Changing a nanobody against the protease Prp

The surface this nanobody covers on Prp, a ribosomal processing cysteine protease from Tissierella, runs along a helix, around a short turn and onto a neighbouring strand. It mixes hydrophobic side chains with polar and charged ones. Every structure and outcome described here is a computational prediction, and nothing has been measured.

Target sequence: MIKIKLFSDSLGNIKSYDIKGHANFAPFGEDIVCAAISVLSQTTLMGLVEVLQLQRNEIFYKIDEDTGYLNVELKNVKNERVLEKTQILLQTFKLGIESIRENYPGNVKIEYRRCDR

Starting nanobody: QVQLQESGGGLVQAGGSLRLSCAASGRSFKIVYMGWFRQAPGKEREFVATVHWKGDSAVYADFVKGRFTLSRDNAKNMVYLQMNSLKPEDTAVYYCGADVILLDTYPYGIRTYWGQGTQVTVSS

Structure prediction before any mutation:
Amino acid sequence: MIKIKLFSDSLGNIKSYDIKGHANFAPFGEDIVCAAISVLSQTTLMGLVEVLQLQRNEIFYKIDEDTGYLNVELKNVKNERVLEKTQILLQTFKLGIESIRENYPGNVKIEYRRCDR
Amino acid sequence: QVQLQESGGGLVQAGGSLRLSCAASGRSFKIVYMGWFRQAPGKEREFVATVHWKGDSAVYADFVKGRFTLSRDNAKNMVYLQMNSLKPEDTAVYYCGADVILLDTYPYGIRTYWGQGTQVTVSS
Repeated sequence: MIKIKLFSDSLGNIKSYDIKGHANFAPFGEDIVCAAISVLSQTTLMGLVEVLQLQRNEIFYKIDEDTGYLNVELKNVKNERVLEKTQILLQTFKLGIESIRENYPGNVKIEYRRCDR
Repeated sequence: QVQLQESGGGLVQAGGSLRLSCAASGRSFKIVYMGWFRQAPGKEREFVATVHWKGDSAVYADFVKGRFTLSRDNAKNMVYLQMNSLKPEDTAVYYCGADVILLDTYPYGIRTYWGQGTQVTVSS
């Protein structure tokens, strides 16, 4: 069971996601759901830092490969145009994990949380 | 994989200056962020300054208050921390840190590497 949390503000902006899955990673092709979520979540983070070039104080992330944990949080993104671009990436990520859950409902749980940040 | 080598630490009187250097080396990596953290005895490691490898400006901790300047040399995979107007409370081990993407490792993603640290001691 892979557990994904999405945190959104009152305006519907996704501000954070975290993923808990396997403590041990299966080889690619033996756990396609784990591989799909890993690629999607890591690519979203790379889009935020490489494509949008968020400053290091505009983003927090923590990766624990031993436990299969990933947390990504937007921090005080002040530029409205940059914030809009982050939502293109984060809403696309949401669509991707929801599509995976639709096809593998026993393997993926998505929790939708509210935050005030 | 990726190794960070700091230099330039030492002993200096209050009001003095030091310049720290850090070089990143290794195979098949791309730097995303690179910068400096510090740790005083009995305290947790704290952020000092970082720069995005493609960005125009560095981000600094509030306590820097314009006394430190972070610069980079992309061609050499290096960052420099010019520390001016040093105070005794700046005494700490200064660690170079880099967030990188490993290009030949599966699963790919961002990894954080740390140097061994360089001692900065500011005497009154």

Residues are numbered sequentially along each chain, without an antibody numbering scheme. Changes are always in the binder, and residues of Prp are marked as the target's.

At the start, the binder's CDR1 loop sets V32 and Y33 against target V49. CDR2 lies along the turn around target Q53 to N57, while CDR3 reaches from target M46 on the helix to Y61 on the strand. Each variant is built on the running best and compared with it, beginning with the starting design.

1. The variant with K30R, G55K and I110M is predicted to bind more tightly. In CDR1, K30 only grazes target E50, whereas R30 forms a salt bridge with it, and the binder's K54 gives up its own. In CDR2, K55 replaces a glycine that has no lasting contact, lying against target Q53 and Q55 and hydrogen bonding to the Q53 backbone. In CDR3, M110 keeps the isoleucine's contacts with target L45, V49 and Y61 and adds a backbone hydrogen bond to Q42. Any of these could contribute, and all three are carried forward.

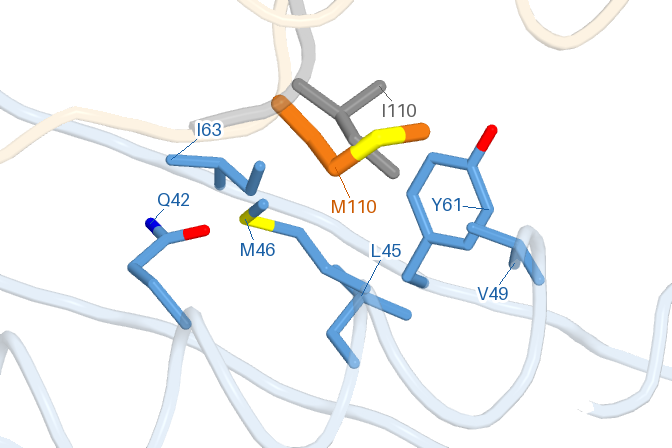
I110M beside target Q42, L45, V49 and Y61, with the old side chain in gray, the new one in orange and the target's residues in blue. Here and below, any dashes link polar atoms that lie close in one sampled model; only those that persist from model to model count as bonds in the text.

2. Y33K with Y108F is predicted to be strongly deleterious. In the running best, Y33 rests among target V49, Q55, R56 and Y61 and hydrogen bonds to the L54 backbone, while Y108 in CDR3 hydrogen bonds to target T43. The variant cannot be placed reliably on Prp, so its contacts are unknown. Plausibly, lysine lacks the ring's broad surface and brings an unwelcome positive charge near target R56.

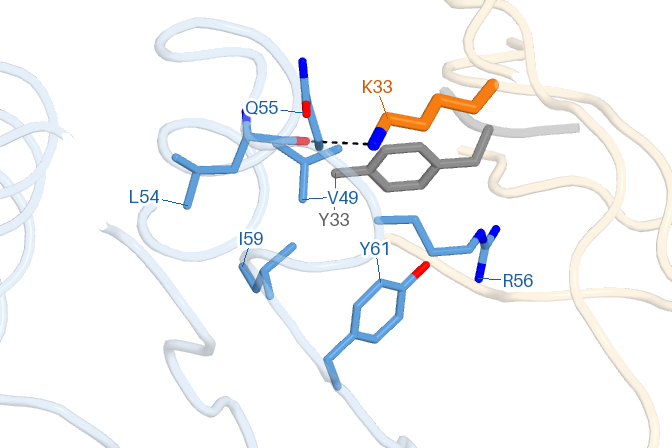
Y33K, shown with target V49, L54, R56 and Y61.

3. Combining Y33Q and D99L scores far below the running best. Q33 still hydrogen bonds to the target L54 backbone, and now to Y61, but loses the ring's packing. In CDR3, L99 touches target Y61 yet cannot make the aspartate's hydrogen bond to it or its salt bridge with R56. The binder's M110 also leaves target V49 and Y61. Keeping some hydrogen bonds is evidently not enough.

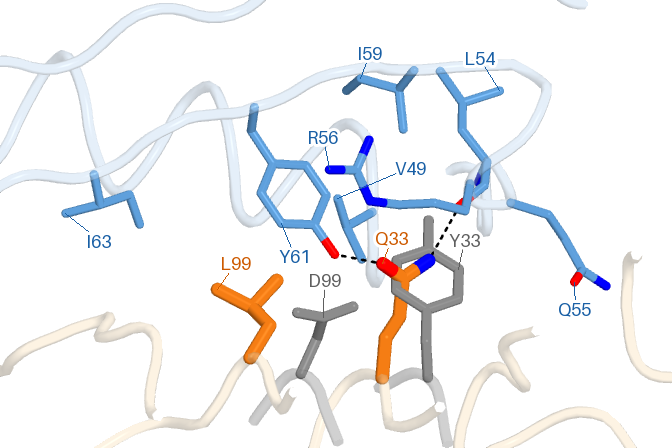
Y33Q and D99L near target V49, L54, R56 and Y61.

4. With R30A, Y108F and G109S, the nanobody is predicted to bind more weakly. Alanine removes the R30 salt bridge to target E50, although the binder's K54 takes it over. F108 stays against target M46 but has no hydroxyl to offer T43, and S109, like the glycine, only brushes target Q42. The shortened side chain and the missing hydroxyl are both possible causes.

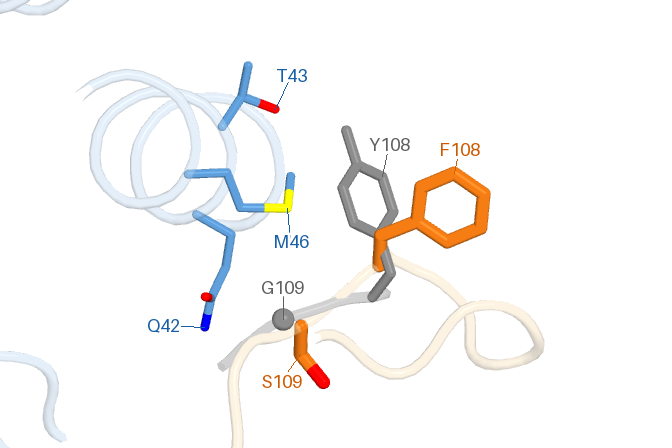
Y108F and G109S with target Q42, T43 and M46.

5. Y33I, H52Y and D99S together are predicted to bind far worse. No dependable pose emerges, so only the old contacts offer clues. The changes remove the Y33 ring, the D99 charge that pairs with target R56, and the CDR2 histidine that hydrogen bonds to the target V49 backbone. Disturbing these neighbouring contacts at once probably leaves too little to hold the binder in place.

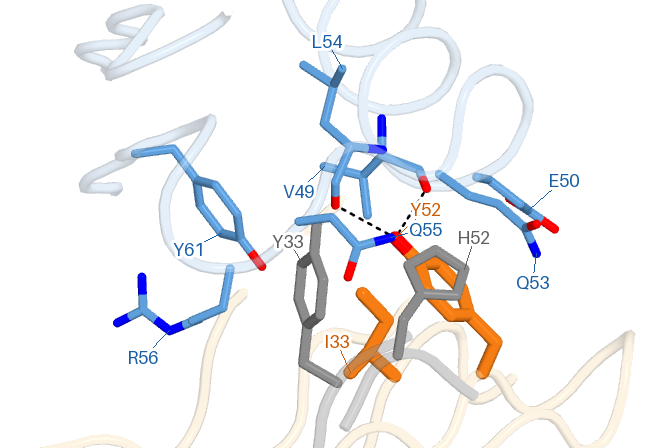
Y33I and H52Y among target V49, Q53, L54, R56 and Y61.

6. The CDR3 changes I101V, P107F and T112I are predicted to be beneficial. V101 keeps its hold on target M46 but no longer reaches E50, and F107 makes no steady contact where proline touches target S38. The visible gain is I112, which settles against target Y61 where threonine has no partner. Extra hydrophobic cover for that ring may explain the result, though it is not tested alone. This variant becomes the running best.

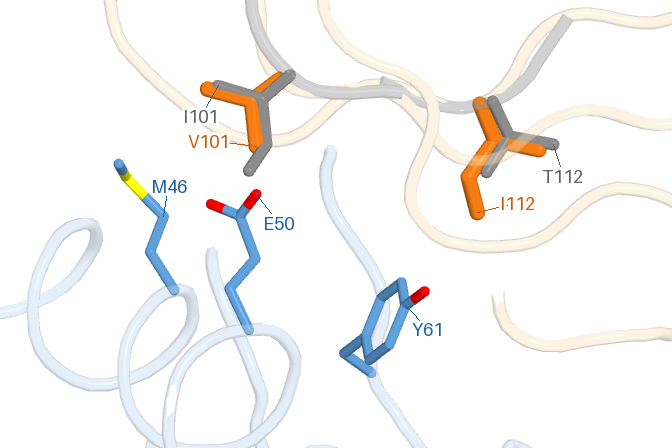
I101V and T112I beside target M46, E50 and Y61.

7. A variant carrying Y33Q, T50R and D99Y scores far below the running best. Its position on the target is too uncertain to read contacts from. The original residues all meet target R56, Y33 and T50 by packing and D99 by a salt bridge. Removing the acid while adding an arginine in CDR2 likely turns attraction into repulsion.

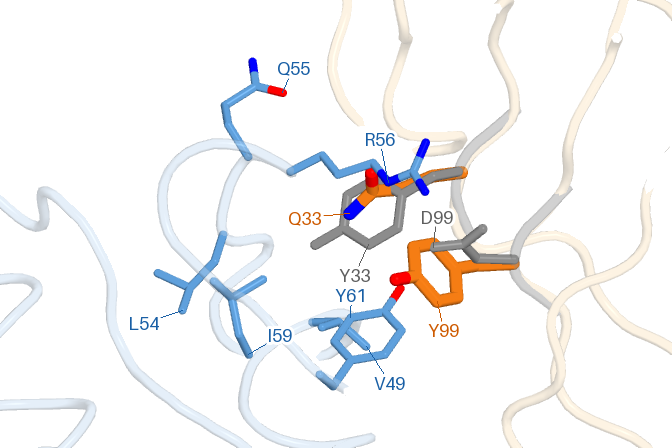
Y33Q and D99Y, with the variant laid onto the earlier design's pose, near target V49, R56 and Y61.

8. Y33R paired with S57Y is predicted to bind much more weakly. R33 loses the tyrosine's contacts and sits close to target R56, positive against positive. In CDR2, Y57 finds no lasting partner where serine hydrogen bonds to target Q55. The binder's V32 also comes away from target V49, suggesting that the disturbance spreads beyond the changed residues.

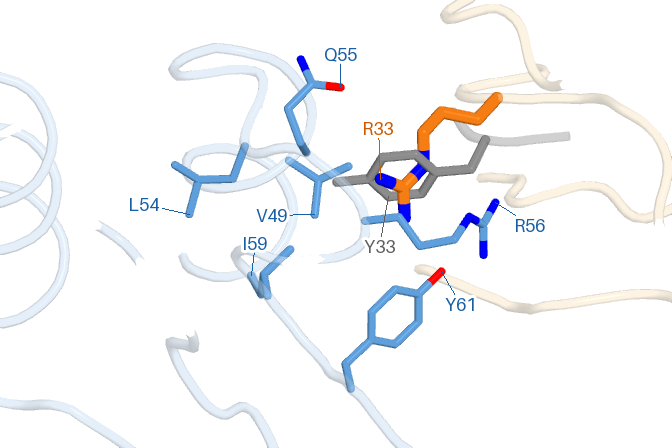
Y33R beside target V49, L54, R56 and Y61.

9. V101M with M110V is predicted to be neutral. M101 extends from target M46 to E50. V110 keeps the backbone hydrogen bond to target Q42 and the contacts with L45 and Y61, but trades M46 and V49 for I63. The salt bridge to target E50 passes from the binder's R30 to K54. Gains and losses seem to balance, and the running best stays.

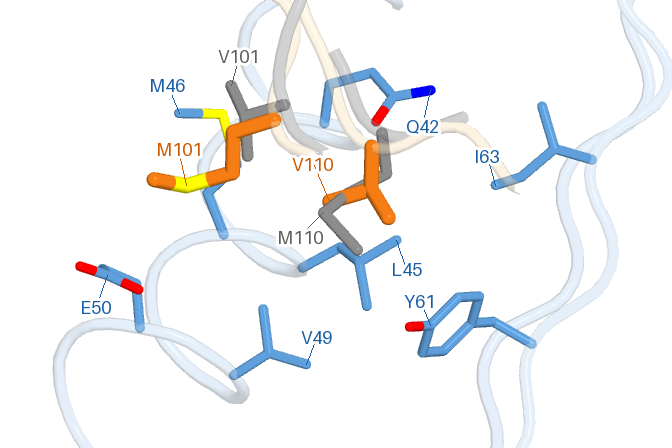
M110V and V101M with target Q42, L45, M46, V49, E50, Y61 and I63.

10. The pair V59E and G109S is predicted to bind better. In CDR2, valine simply lies against target Q55 and N57. E59 keeps those contacts, adds R56 and hydrogen bonds to the R56 and N57 backbone, as suits a carboxylate facing exposed amide groups. S109 now sits against target Q42, and the binder's F107 meets target S38 and V39. Y108 loses its hydrogen bond to target T43, so that bond appears dispensable. Both changes are kept, with their separate shares unknown.

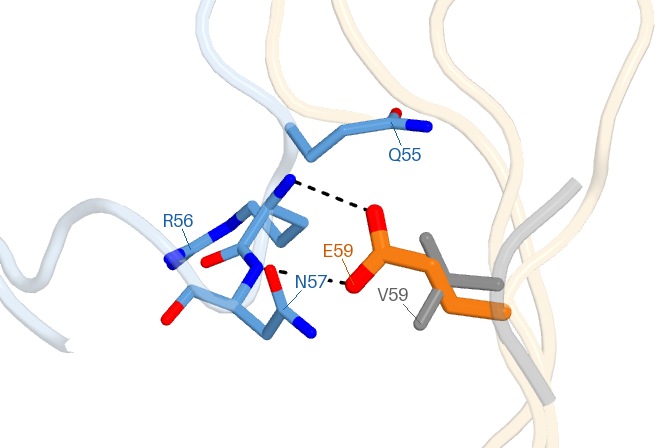
V59E alongside target Q55, R56 and N57.

11. T50I, F107L and I112A together score below the running best. I50 touches target R56 much as threonine does, but L107 hardly reaches the S38 and V39 patch that phenylalanine covers, and A112 falls short of target Y61. The binder's S109 and M110 also lose their contacts with target Q42. The smaller side chains may leave CDR3 less firmly seated.

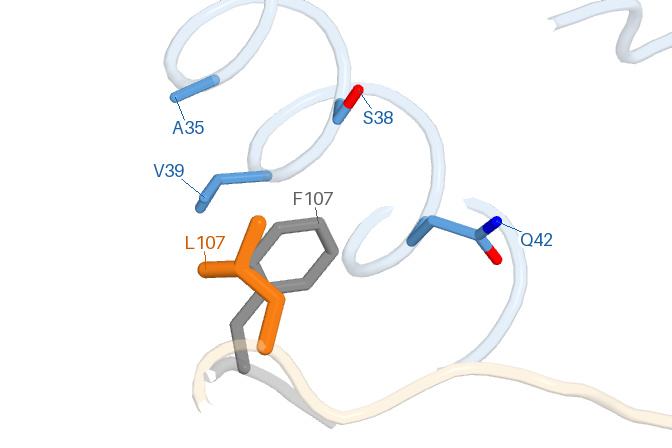
F107L near target A35, S38, V39 and Q42.

12. The set Y33P, K54L and F107M is predicted to be highly deleterious. It yields no trustworthy model of the complex. K54 only skims target Q53 beforehand, while F107 covers target S38 and V39. Proline at 33 is the likeliest cause, since it removes the tyrosine's many contacts and constrains the CDR1 backbone, but the other changes cannot be excluded.

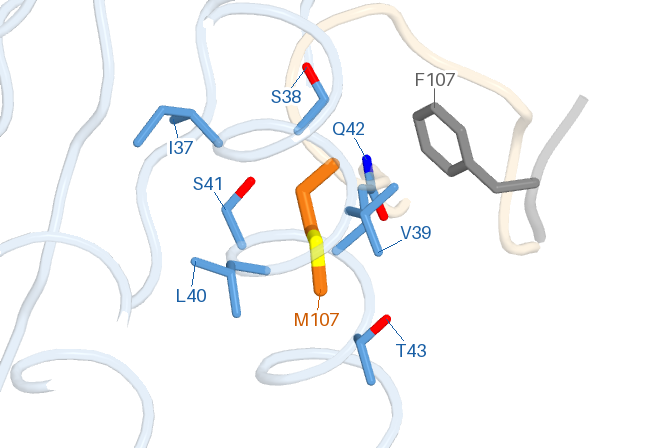
F107M, with the variant laid onto the earlier design's pose, beside target S38, V39 and Q42.

13. With S57D, S109R and I112V, binding is predicted to be essentially unchanged. Position 57 stays at the fringe of target Q55. R109 keeps the contact with target Q42 and adds a salt bridge to E65, while the binder's R111 loses its packing there and V112 no longer reaches target Y61. The new charge pair may merely offset these losses, and the changes are not kept.

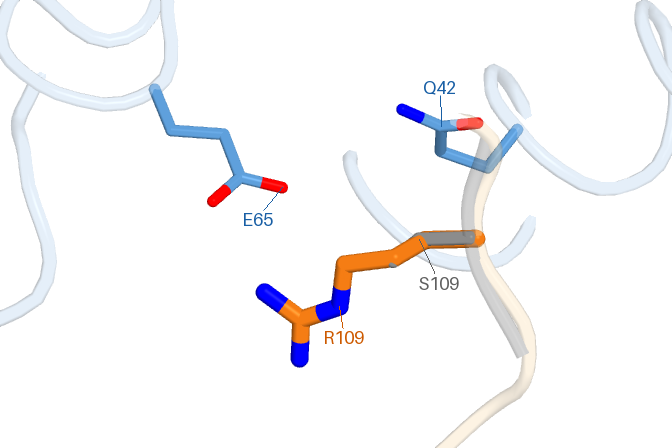
S109R with target Q42 and E65.

14. V101K, Y108F and I112V are together predicted to bind far more weakly. K101 still touches target M46, but F108 slips off it and V112 misses target Y61. The binder also loses contacts from S109 and M110 to target Q42, and from E59 to target R56. Because I112V appears in the neutral variant 13, suspicion falls more on the other changes, including a charge placed beside a hydrophobic methionine.

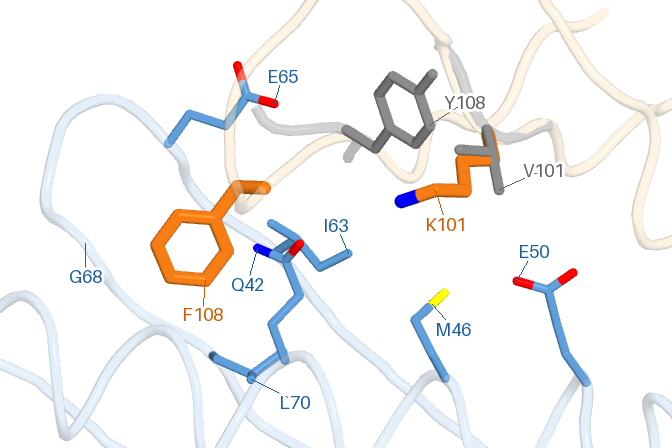
Y108F and V101K, with the old binder laid onto the new pose, near target Q42, M46 and E50.

15. The variant with Y33R, H52F and Y108W scores far below the running best. R33 keeps the hydrogen bond to the target L54 backbone but again brings its charge close to R56. F52 touches target V49 and Q53, yet lacks the ring nitrogen with which histidine bonds to the V49 backbone. W108 spans target V39 and M46, which apparently cannot make up for the rest.

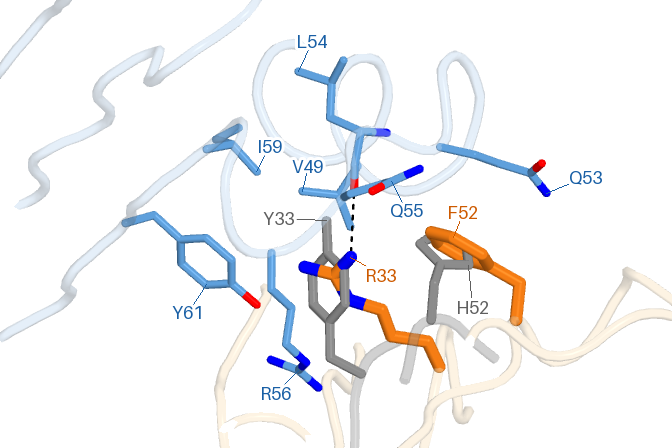
Y33R and H52F among target V49, Q53, L54, R56 and Y61.

16. K54G together with R111S is predicted to be neutral. G54 makes a backbone hydrogen bond to target Q53, which the lysine only grazes. S111 gives up the arginine's packing and salt bridge with target E65. Either that charge pair is worth little, as is common at an exposed edge, or the new bond compensates. The running best is unchanged.

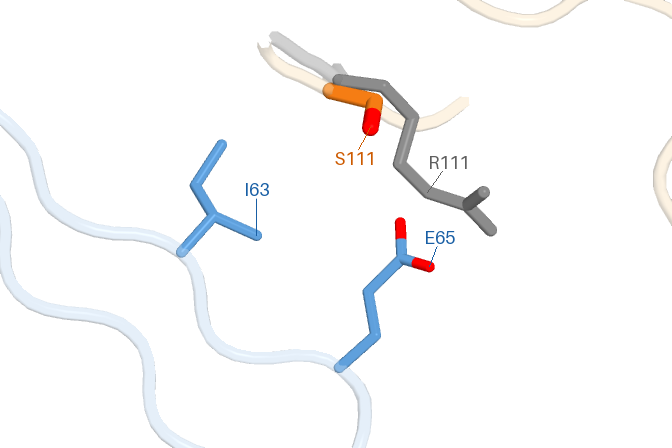
R111S beside target I63 and E65.

17. V32L with V101M is predicted to bind much worse. The changed residues' own contacts do not explain this, since L32 still meets target V49 and E50, and M101 still meets M46. Elsewhere, the binder's E59 loses its hold on target R56 and S109 leaves target Q42. V101M is tolerated in variant 9, though in a different setting, so the bulkier leucine may be nudging the binder out of position.

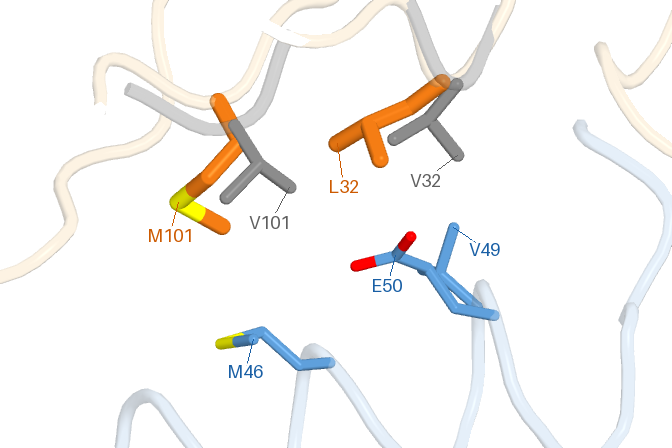
V32L and V101M against target M46, V49 and E50.

18. Making V32I, F107P and R111K is predicted to be deleterious. I32 retains the contacts with target V49 and E50, and K111 retains the salt bridge with target E65. P107 touches target V39 but not S38. That small loss, or the extra bulk at 32, may be responsible, but the contacts do not settle it.

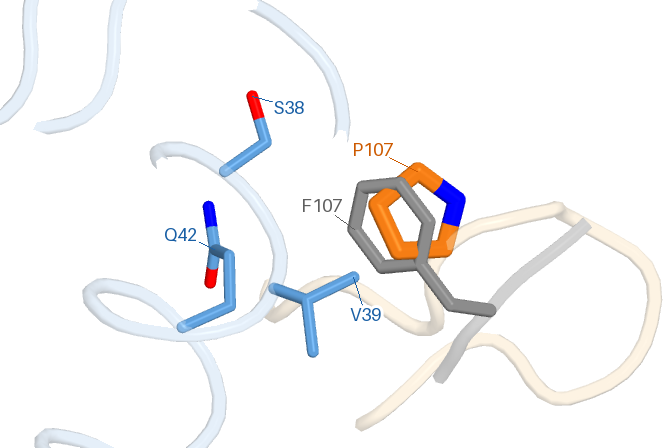
F107P near target S38, V39 and Q42.

The best design overall is variant 10, which carries K30R, G55K, V59E, I101V, P107F, G109S, I110M and T112I. It is predicted to bind far better than the starting nanobody, and its interface is modelled with confidence.

Final sequence: QVQLQESGGGLVQAGGSLRLSCAASGRSFRIVYMGWFRQAPGKEREFVATVHWKKDSAEYADFVKGRFTLSRDNAKNMVYLQMNSLKPEDTAVYYCGADVVLLDTYFYSMRIYWGQGTQVTVSS

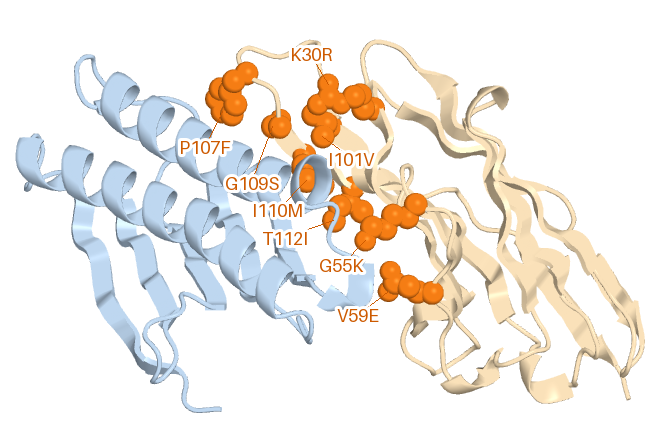
The whole final complex, with the target in pale blue, the binder in pale orange and the side chains that differ from the start as orange spheres.

The predictions favor a binder centred on target V49, R56 and Y61. They favor tyrosine at binder position 33 to lie among those residues, aspartate at 99 to pair with target R56, and histidine at 52 to bond to the target V49 backbone. Every variant that replaces one of these fares far worse, although none does so alone. Glutamate at 59 suits the exposed backbone of the target's turn, with lysine at 55 nearby and a basic residue such as R30 facing target E50.

Along the helix and strand, the predictions favor mostly hydrophobic cover from the binder: valine at 32 and 101, phenylalanine at 107, tyrosine at 108, methionine at 110 and isoleucine at 112, with serine at 109 against target Q42. Positions 54, 57 and 111 appear more forgiving, and salt bridges to target E65 bring no clear gain. The changes to avoid, on these predictions, are losing the ring at 33 or the acid at 99, adding positive charge beside target R56, and probably enlarging residue 32 or placing a charge against target M46.